Scientist: What is the target, and where does the antibody sit?

Colleague: It is archease from Pyrococcus furiosus. The antibody Fv covers a helical stretch and neighbouring strands, where acidic side chains surround a hydrophobic patch. All structures and outcomes here are computed predictions, untested by experiment.

Scientist: The target sequence is: MRQWEHYEHTADIGIRGYGDTLEEAFEAVALALFDVIVNVRKIEKKVEIDIEVEGEDLESLLYSFLEELLYLHDIEGLVFGDFKVKIEQKDGKYILRGKAYGEKFDPEKHEPKEEVKAITYHDMKIERLPDGRWMAQLVPDI

The starting Fv, numbered sequentially along each chain, is: VH: QVQLQESGPGLVKPSETLSLTCTVSGFSINNHLLHWVRQAPGKGLEWLGVIGGADPTRYNTPFTSRLTISVDTSKNQFSLKLSSVTAADTAVYYCARRKSASLGHWGQGTLVTVSS VL: EIVLTQSPDFQSVTPKEKVTITCRASQSVRNYLHWYQQKPDQSPKLLIKHASTLASGIPSRFSGSGSGTDFTLTINSLEAEDAATYYCQQSYSYPRTFGQGTKLEIK

Folding the sequences together gives this model.
């Protein structure tokens, strides 16, 4: 159902997510983001944070979603191991609402990997695949 | 629809404890970072503290010994207690909720006067 | 603690003119700088988030720019209803801090 992977893009690491819905593809790329930062499988779901972001198009919506998660990691000290979101169109823009599940970042537990400096639009794609799945991807700044 | 509303006594005597409640609706209080901000008459905004997220609470440095912020999930409320008040603590007190790193939702504010 | 210094403290402005308010941070806050409008006897209202993104429902005559330490709020063609006090606020570190405020009045 949801699948995610890392991919090589020149000297950088790309993140890519797949899902049966657009929402699932967004959730999958968010999991890929946190698996760049830590071992996402080590994250327990002890806290639940509500997420709400907007974008003028799907690309800016994805950017805003991942940037909000990165802010919560960098500034609020959280890591997330699961997501459930819905995407709606309203008043000429997209709105994403949902929940992020995780816990306080603990370097000894979560096995840090890379520092993500920023979310970018680099190599960003959001597509419906021939097999009917949605795919979302981008290359974050490491 | 997100709403926040401050309530509490408008007058507190010096040396006593100021106690305020923010009642919220339209969201689950446990899933958000919730702030207190105050404004002395004719003065600027002063951040007091936050509750929620990974850490239990954070307080602005001048208030660490006097300020307590707590949440009551069953009542959809979070509270502020400020002990040993003086006239310098006279202010409008606001509760606010974080949205995308900023304070996007504010209560109406409640004036608390510290006077004999 | 990150100190935010606004300029000017006060400005009396003719309607329809352009207004520029600055905010300088004592260290980089990246783009985690936000602007609020506060009218007399009202709570603050978010105008601009992340230095340059207009909040929902805010008129397009408001804009923000800057990153790092130097930020600007601009009001193009001032309206009478824009008479208010304006605050910048950083969310890059704890404690959260506000600028001292800029009061705008109409001539």
């Amino acid at each position: 159902m949801r699948q995610w992977e890392h991919y090589e893009h020149t000297a950088d690491i790309g993140i890519r997510g797949y899902g049966d819905t657009l929402e699932e593809a967004f959730e999958a790329v968010a999991l890929a983001l946190f698996d760049v930062i830590v071992n996402v499988r080590k994250i327990e779901k002890k806290v639940e944070i509500d997420i709400e972001v907007e974008g003028e198009d799907l690309e800016s919506l994805l950017y805003s979603f991942l940037e909000e998660l990165l802010y919560l990691h960098d500034i609020e000290g959280l890591v997330f191991g699961d997501f459930k979101v819905k995407i709606e169109q309203k008043d000429g823009k997209y709105i994403l609402r949902g929940k992020a599940y995780g816990e306080k970042f603990d370097p000894e537990k979560h096995e840090p990997k890379e520092e993500v400096k920023a979310i970018t639009y680099h190599d960003m794609k959001i597509e419906r695949l021939p097999d009917g799945r949605w795919m979302a991807q981008l290359v974050p700044d490491i | 629809q997100v709403q926040l509303q401050e309530s509490g006594p408008g007058l507190v005597k010096p040396s006593e404890t100021l106690s305020l409640t923010c009642t919220v609706s339209g969201f689950s209080i446990n899933n958000h970072l919730l702030h207190w901000v105050r404004q002395a008459p004719g003065k600027g905004l002063e951040w007091l503290g936050v509750i929620g997220g990974a850490d239990p609470t954070r307080y602005n440095t001048p208030f660490t010994s006097r300020l307590t912020i707590s949440v009551d999930t069953s009542k959809n409320q979070f509270s502020l207690k400020l002990s040993s008040v003086t006239a310098a603590d006279t202010a409008v007190y606001y509760c606010a909720r974080r949205k995308s790193a900023s304070l996007g939702h504010w209560g109406q504010g409640t004036l608390v006067t510290v006077s004999s | 603690e990150i100190v935010l210094t606004q300029s000017p403290d006060f400005q009396s402005v003719t309607p329809k003119e352009k207004v520029t308010i600055t905010c300088r941070a004592s260290q980089s806050v990246r783009n985690y700088l936000h602007w609020y409008q506060q009218k007399p006897d009202q709570s603050p209202k978010l105008l601009i988030k992340h230095a340059s993104t207009l909040a929902s429902g805010i008129p397009s005559r408001f804009s923000g720019s800057g990153s790092g330490t130097d930020f600007t709020l601009t009001i193009n063609s001032l309206e009478a209803e824009d008479a208010a006090t304006y605050y910048c606020q950083q969310s890059y570190s704890y404690p959260r801090t506000f600028g001292q405020g800029t009061k705008l009045e109409i001539k």

What about light-chain Tyr32Asn and Ser91Ile? The tyrosine hydrogen-bonds to target Glu67 and lies against target Tyr71, which the serine's backbone also bonds to.

Colleague: This variant is predicted to bind far more weakly, and no reliable pose emerges. Losing the aromatic ring may contribute, but the substitutions cannot be separated.

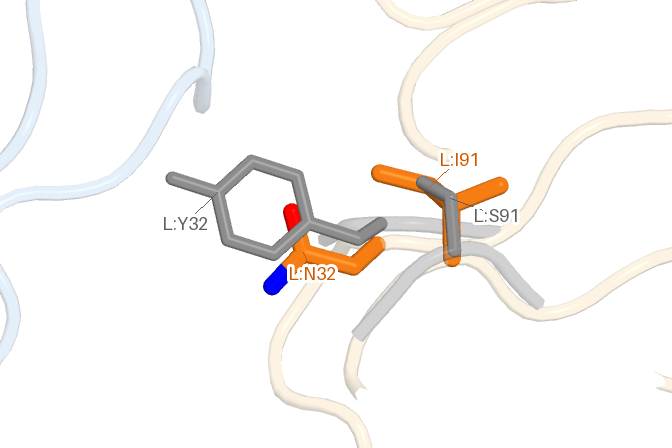
Light-chain Tyr32Asn and Ser91Ile, old binder overlaid on the new pose, with old side chains gray, new ones orange and no target residues (otherwise blue) near enough to draw. Dashes in these pictures mark polar contacts in a single prediction; the discussion ignores those that don't recur across predictions.

Scientist: And light-chain Tyr32Met with Ser56Trp, where the serine grazes target Lys93?

Colleague: The modelled interface deteriorates. Tryptophan reaches target Glu54 and Ile95, and methionine touches Tyr71 and Ile75, but the missing hydrogen bond to Glu67 may outweigh that.

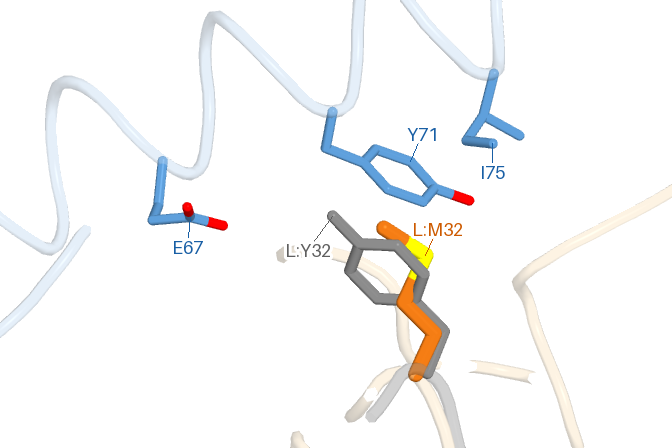
Light-chain Tyr32Met with target Glu67, Tyr71 and Ile75.

Scientist: What about heavy-chain Asn31Thr and Leu33Phe? The asparagine lies along target Glu48, Ile49 and Asp50, hydrogen-bonding to both acids; the leucine touches target Glu76.

Colleague: They are expected to help, and both carry forward. Threonine keeps the bonds to target Asp50, while phenylalanine spans Ile49, Leu72 and Glu76. The ring plausibly fills the hydrophobic patch better, though either substitution could be responsible.

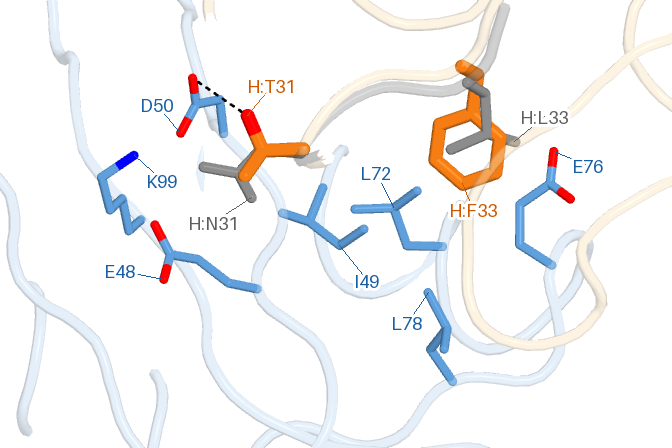
Heavy-chain Asn31Thr and Leu33Phe with target Ile49, Asp50, Leu72 and Glu76.

Scientist: Next, heavy-chain Asn30Ser, Pro56Ile, Lys99Thr and Ser100Thr? On the target, the asparagine brushes Glu48, the proline has no lasting contact, the lysine pairs with Glu52, and the serine skims Glu52 and Glu68.

Colleague: The modelled interface improves slightly, making this the best design so far. Isoleucine meets target Lys104, and heavy-chain Thr100 bonds to the target Glu52 backbone. These gains perhaps offset the lost salt bridges to both target residues.

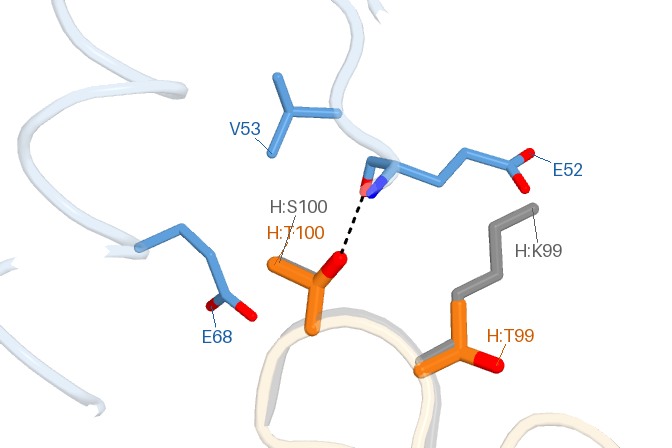
Heavy-chain Ser100Thr and Lys99Thr with target Glu52, Val53 and Glu68.

Scientist: Then heavy-chain Thr100Asn, at that backbone contact, with light-chain Ser91Leu, at the bond to target Tyr71?

Colleague: The variant is predicted to bind slightly more tightly, so both stay. Leucine preserves its backbone bond, while asparagine only grazes the target. Heavy-chain Ala54 gains packing against target Val47 and Lys104, but the contacts offer no clear explanation.

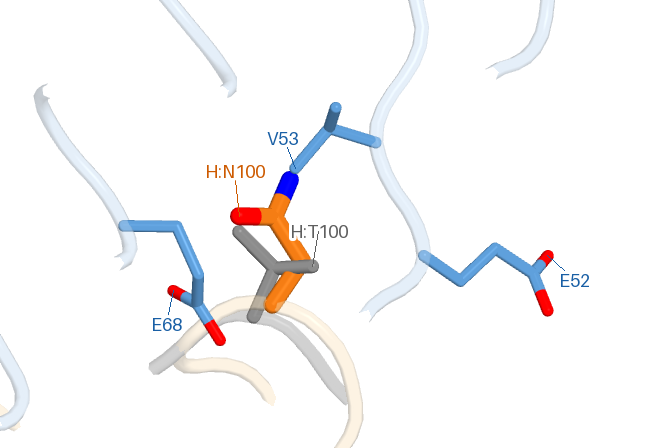
Heavy-chain Thr100Asn with target Glu52, Val53 and Glu68.

Scientist: What if that alanine and the loosely placed asparagine change, through heavy-chain Ala54Gly and Asn100Thr?

Colleague: That is expected to hurt slightly. Threonine regains the target Glu52 backbone, but glycine scarcely reaches Val47, suggesting the alanine's methyl group is useful.

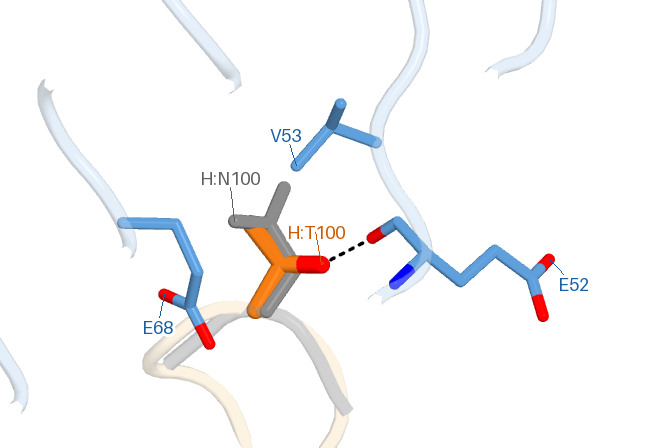
Heavy-chain Asn100Thr with target Glu52, Val53 and Glu68.

Scientist: How about heavy-chain Arg98Phe and light-chain Arg30Met? The arginines form salt bridges with target Glu68 and Glu67, respectively.

Colleague: The modelled interface deteriorates sharply. Phenylalanine retains a contact with target Tyr71, and methionine merely brushes Lys117. Removing two charge pairs from this acidic surface is the likely cost.

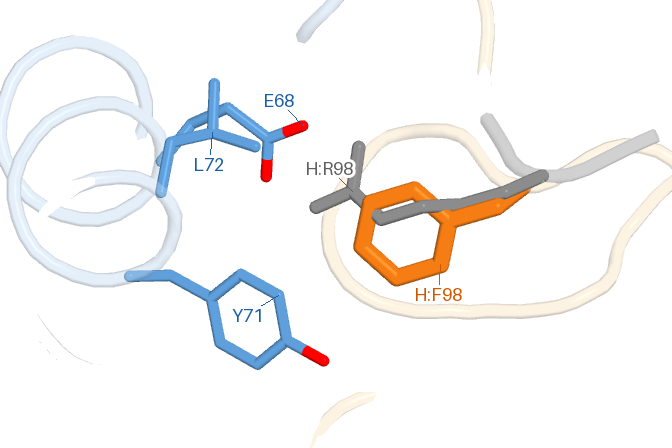
Heavy-chain Arg98Phe with target Glu68, Tyr71 and Leu72.

Scientist: And heavy-chain Thr31Met with Gly53Ile? The threonine bonds to target Asp50; the glycine hardly touches target Ile49.

Colleague: Predicted binding is about the same, so neither is kept. Methionine reaches target Lys99, and isoleucine covers Val47 and Ile49. Contacts lost elsewhere with target Leu72, Tyr71 and Glu67 may cancel the gain.

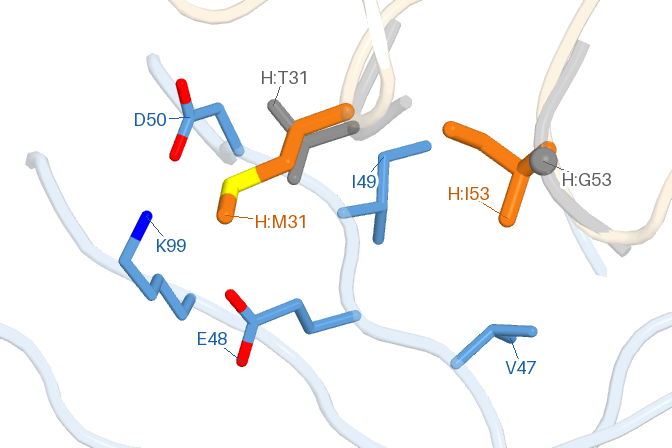
Heavy-chain Thr31Met and Gly53Ile with target Val47, Ile49, Asp50 and Lys99.

Scientist: What of heavy-chain Asn100Ser and Leu103Phe? The asparagine skims target Glu52, Val53 and Glu68; the leucine has no stable partner.

Colleague: The prediction hardly moves, and the best design so far stands. Serine bonds to the target Glu52 backbone, apparently worth little, and phenylalanine stays out of the interface.

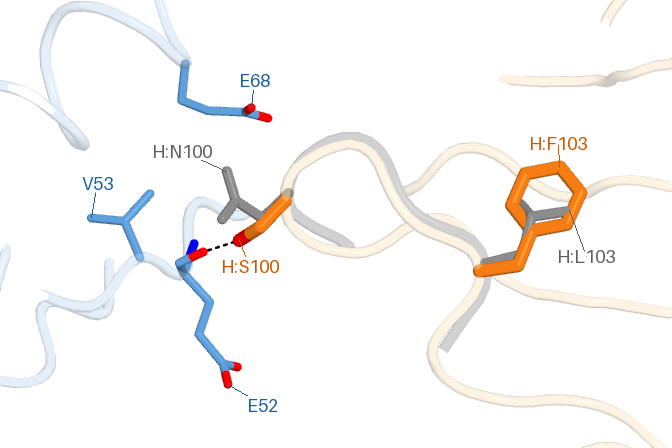
Heavy-chain Asn100Ser and Leu103Phe with target Glu52, Val53 and Glu68.

Scientist: And heavy-chain Ala54Leu with light-chain Arg96Leu? The alanine touches target Val47 and Lys104; the arginine bonds to target Tyr71 and pairs with Glu76.

Colleague: Expected binding is essentially unchanged, and neither is adopted. Heavy-chain Leu54 keeps the packing, while light-chain Leu96 loses contact. Heavy-chain Arg58 and Arg98 now pair with target Glu76, probably compensating.

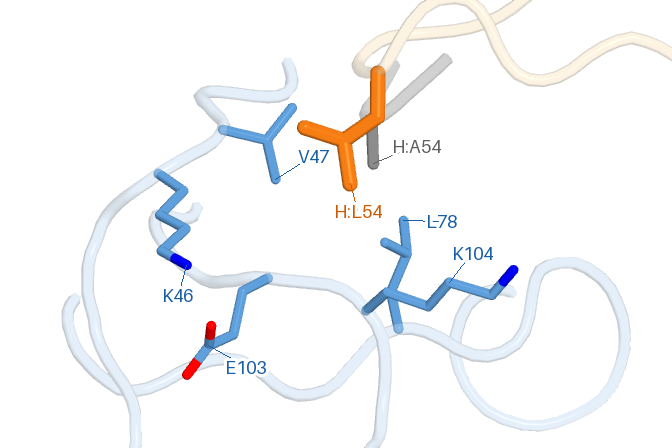
Heavy-chain Ala54Leu with target Val47, Leu78 and Lys104.

Scientist: Suppose light-chain Arg96Met accompanies heavy-chain His32Asn, where the histidine rests against target Asp50?

Colleague: That comes out about level in the model and is set aside. Asparagine adds a hydrogen bond to target Asp50. Methionine finds no steady partner, but heavy-chain Arg58 again seems to cover target Glu76.

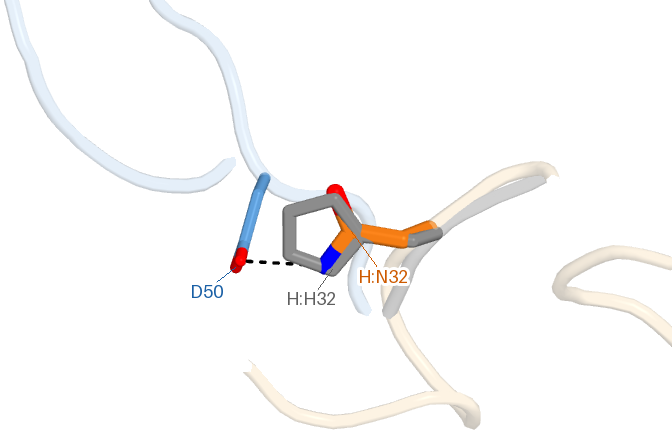
Heavy-chain His32Asn with target Asp50.

Scientist: What about heavy-chain Thr31Arg and light-chain Arg30Tyr, replacing partners of target Asp50 and Glu67?

Colleague: The variant is predicted to bind more weakly. The new arginine pairs with target Asp50 but approaches the target's positive Lys99, and tyrosine gives up the Glu67 bridge. Either could explain it.

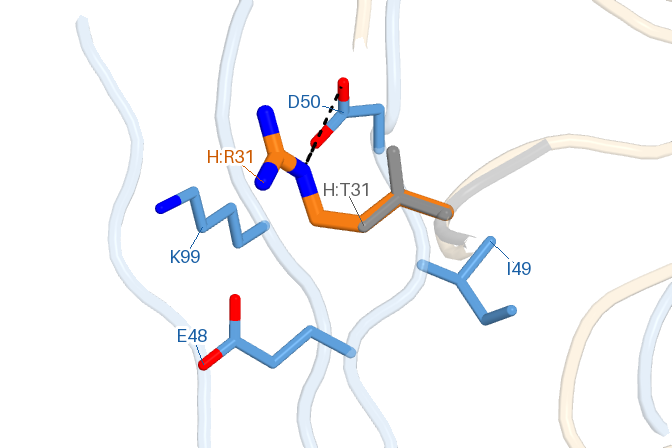
Heavy-chain Thr31Arg with target Glu48, Ile49, Asp50 and Lys99.

Scientist: And heavy-chain Thr31Tyr with Phe33Tyr? The threonine follows the strand at target Asp50; the phenylalanine contacts target Ile49, Leu72 and Glu76.

Colleague: They are expected to hurt badly. The pose shifts: heavy-chain Tyr31 loses the backbone pairing and slides toward target Glu52 and Arg97, while heavy-chain Tyr33 retains only target Leu72. Extra bulk, or a hydroxyl in the hydrophobic patch, may fit poorly.

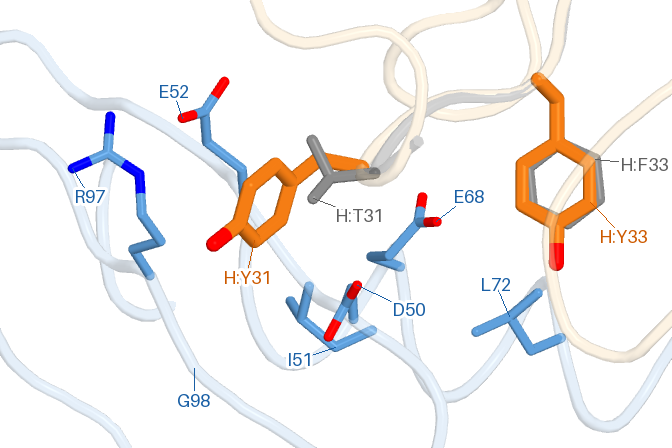
Heavy-chain Thr31Tyr and Phe33Tyr, old binder overlaid on the new pose, with target Asp50, Glu52, Leu72 and Arg97.

Scientist: How about heavy-chain Thr31Lys with Arg98Phe, where the threonine holds target Asp50 and the arginine target Glu68?

Colleague: The modelled interface deteriorates, and the pose moves. Lysine keeps the backbone pairing without forming a salt bridge. Phenylalanine lies against target Glu68 and Tyr71 but cannot balance the acid's charge, a plausible penalty in both variants containing it.

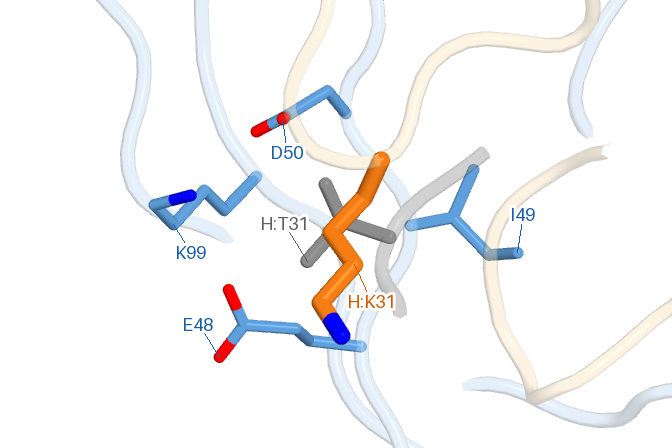
Heavy-chain Thr31Lys with target Glu48, Ile49, Asp50 and Lys99.

Scientist: And light-chain Leu91Ser with Arg96Phe? Both old residues bond to target Tyr71, and the arginine pairs with Glu76.

Colleague: This variant is predicted to bind more tightly, and both are kept. Serine maintains the backbone bond, phenylalanine settles against target Ile75, and heavy-chain Arg98 switches from target Glu68 to Glu76. The ring may supply packing that leucine and methionine there lack, though its effect is not isolated.

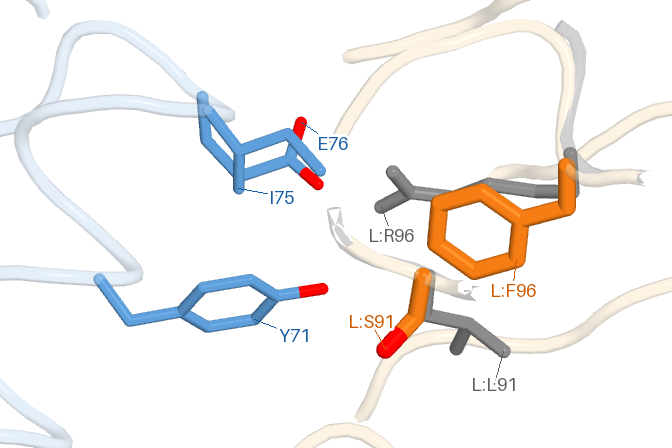
Light-chain Arg96Phe and Leu91Ser with target Tyr71, Ile75 and Glu76.

Scientist: Which design is best overall?

Colleague: That one, predicted to bind far more tightly than the start. It carries heavy-chain Asn30Ser, Asn31Thr, Leu33Phe, Pro56Ile, Lys99Thr and Ser100Asn, plus light-chain Arg96Phe: VH: QVQLQESGPGLVKPSETLSLTCTVSGFSISTHFLHWVRQAPGKGLEWLGVIGGADITRYNTPFTSRLTISVDTSKNQFSLKLSSVTAADTAVYYCARRTNASLGHWGQGTLVTVSS VL: EIVLTQSPDFQSVTPKEKVTITCRASQSVRNYLHWYQQKPDQSPKLLIKHASTLASGIPSRFSGSGSGTDFTLTINSLEAEDAATYYCQQSYSYPFTFGQGTKLEIK

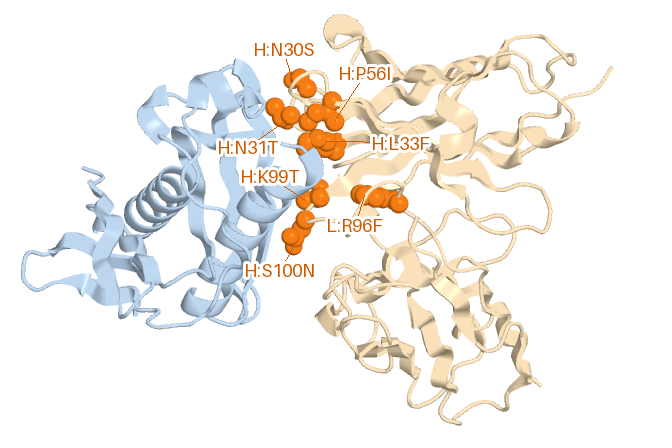
The final complex, target pale blue and binder pale orange, with side chains differing from the start as orange spheres.

Scientist: So what does this target want from a binder?

Colleague: The predictions favor a compact residue such as heavy-chain Thr31, paired backbone to backbone with target Asp50. They favor aromatics over the hydrophobic patch: heavy-chain Phe33 on target Ile49 and Leu72, light-chain Tyr32 on target Tyr71, and light-chain Tyr94 and Phe96 on target Ile75. Heavy-chain Ala54 and Ile56 add nonpolar packing near target Lys104. Positive partners suit the acids, notably heavy-chain Arg98 for target Glu68 or Glu76 and light-chain Arg30 for target Glu67, whereas light-chain Arg96 is dispensable.

They disfavor variants that replace heavy-chain Arg98, light-chain Arg30 or light-chain Tyr32, put long positive side chains at heavy-chain 31, or put tyrosines at heavy-chain 31 and 33 together. Because the substitutions come in combinations, each single-position preference remains an inference.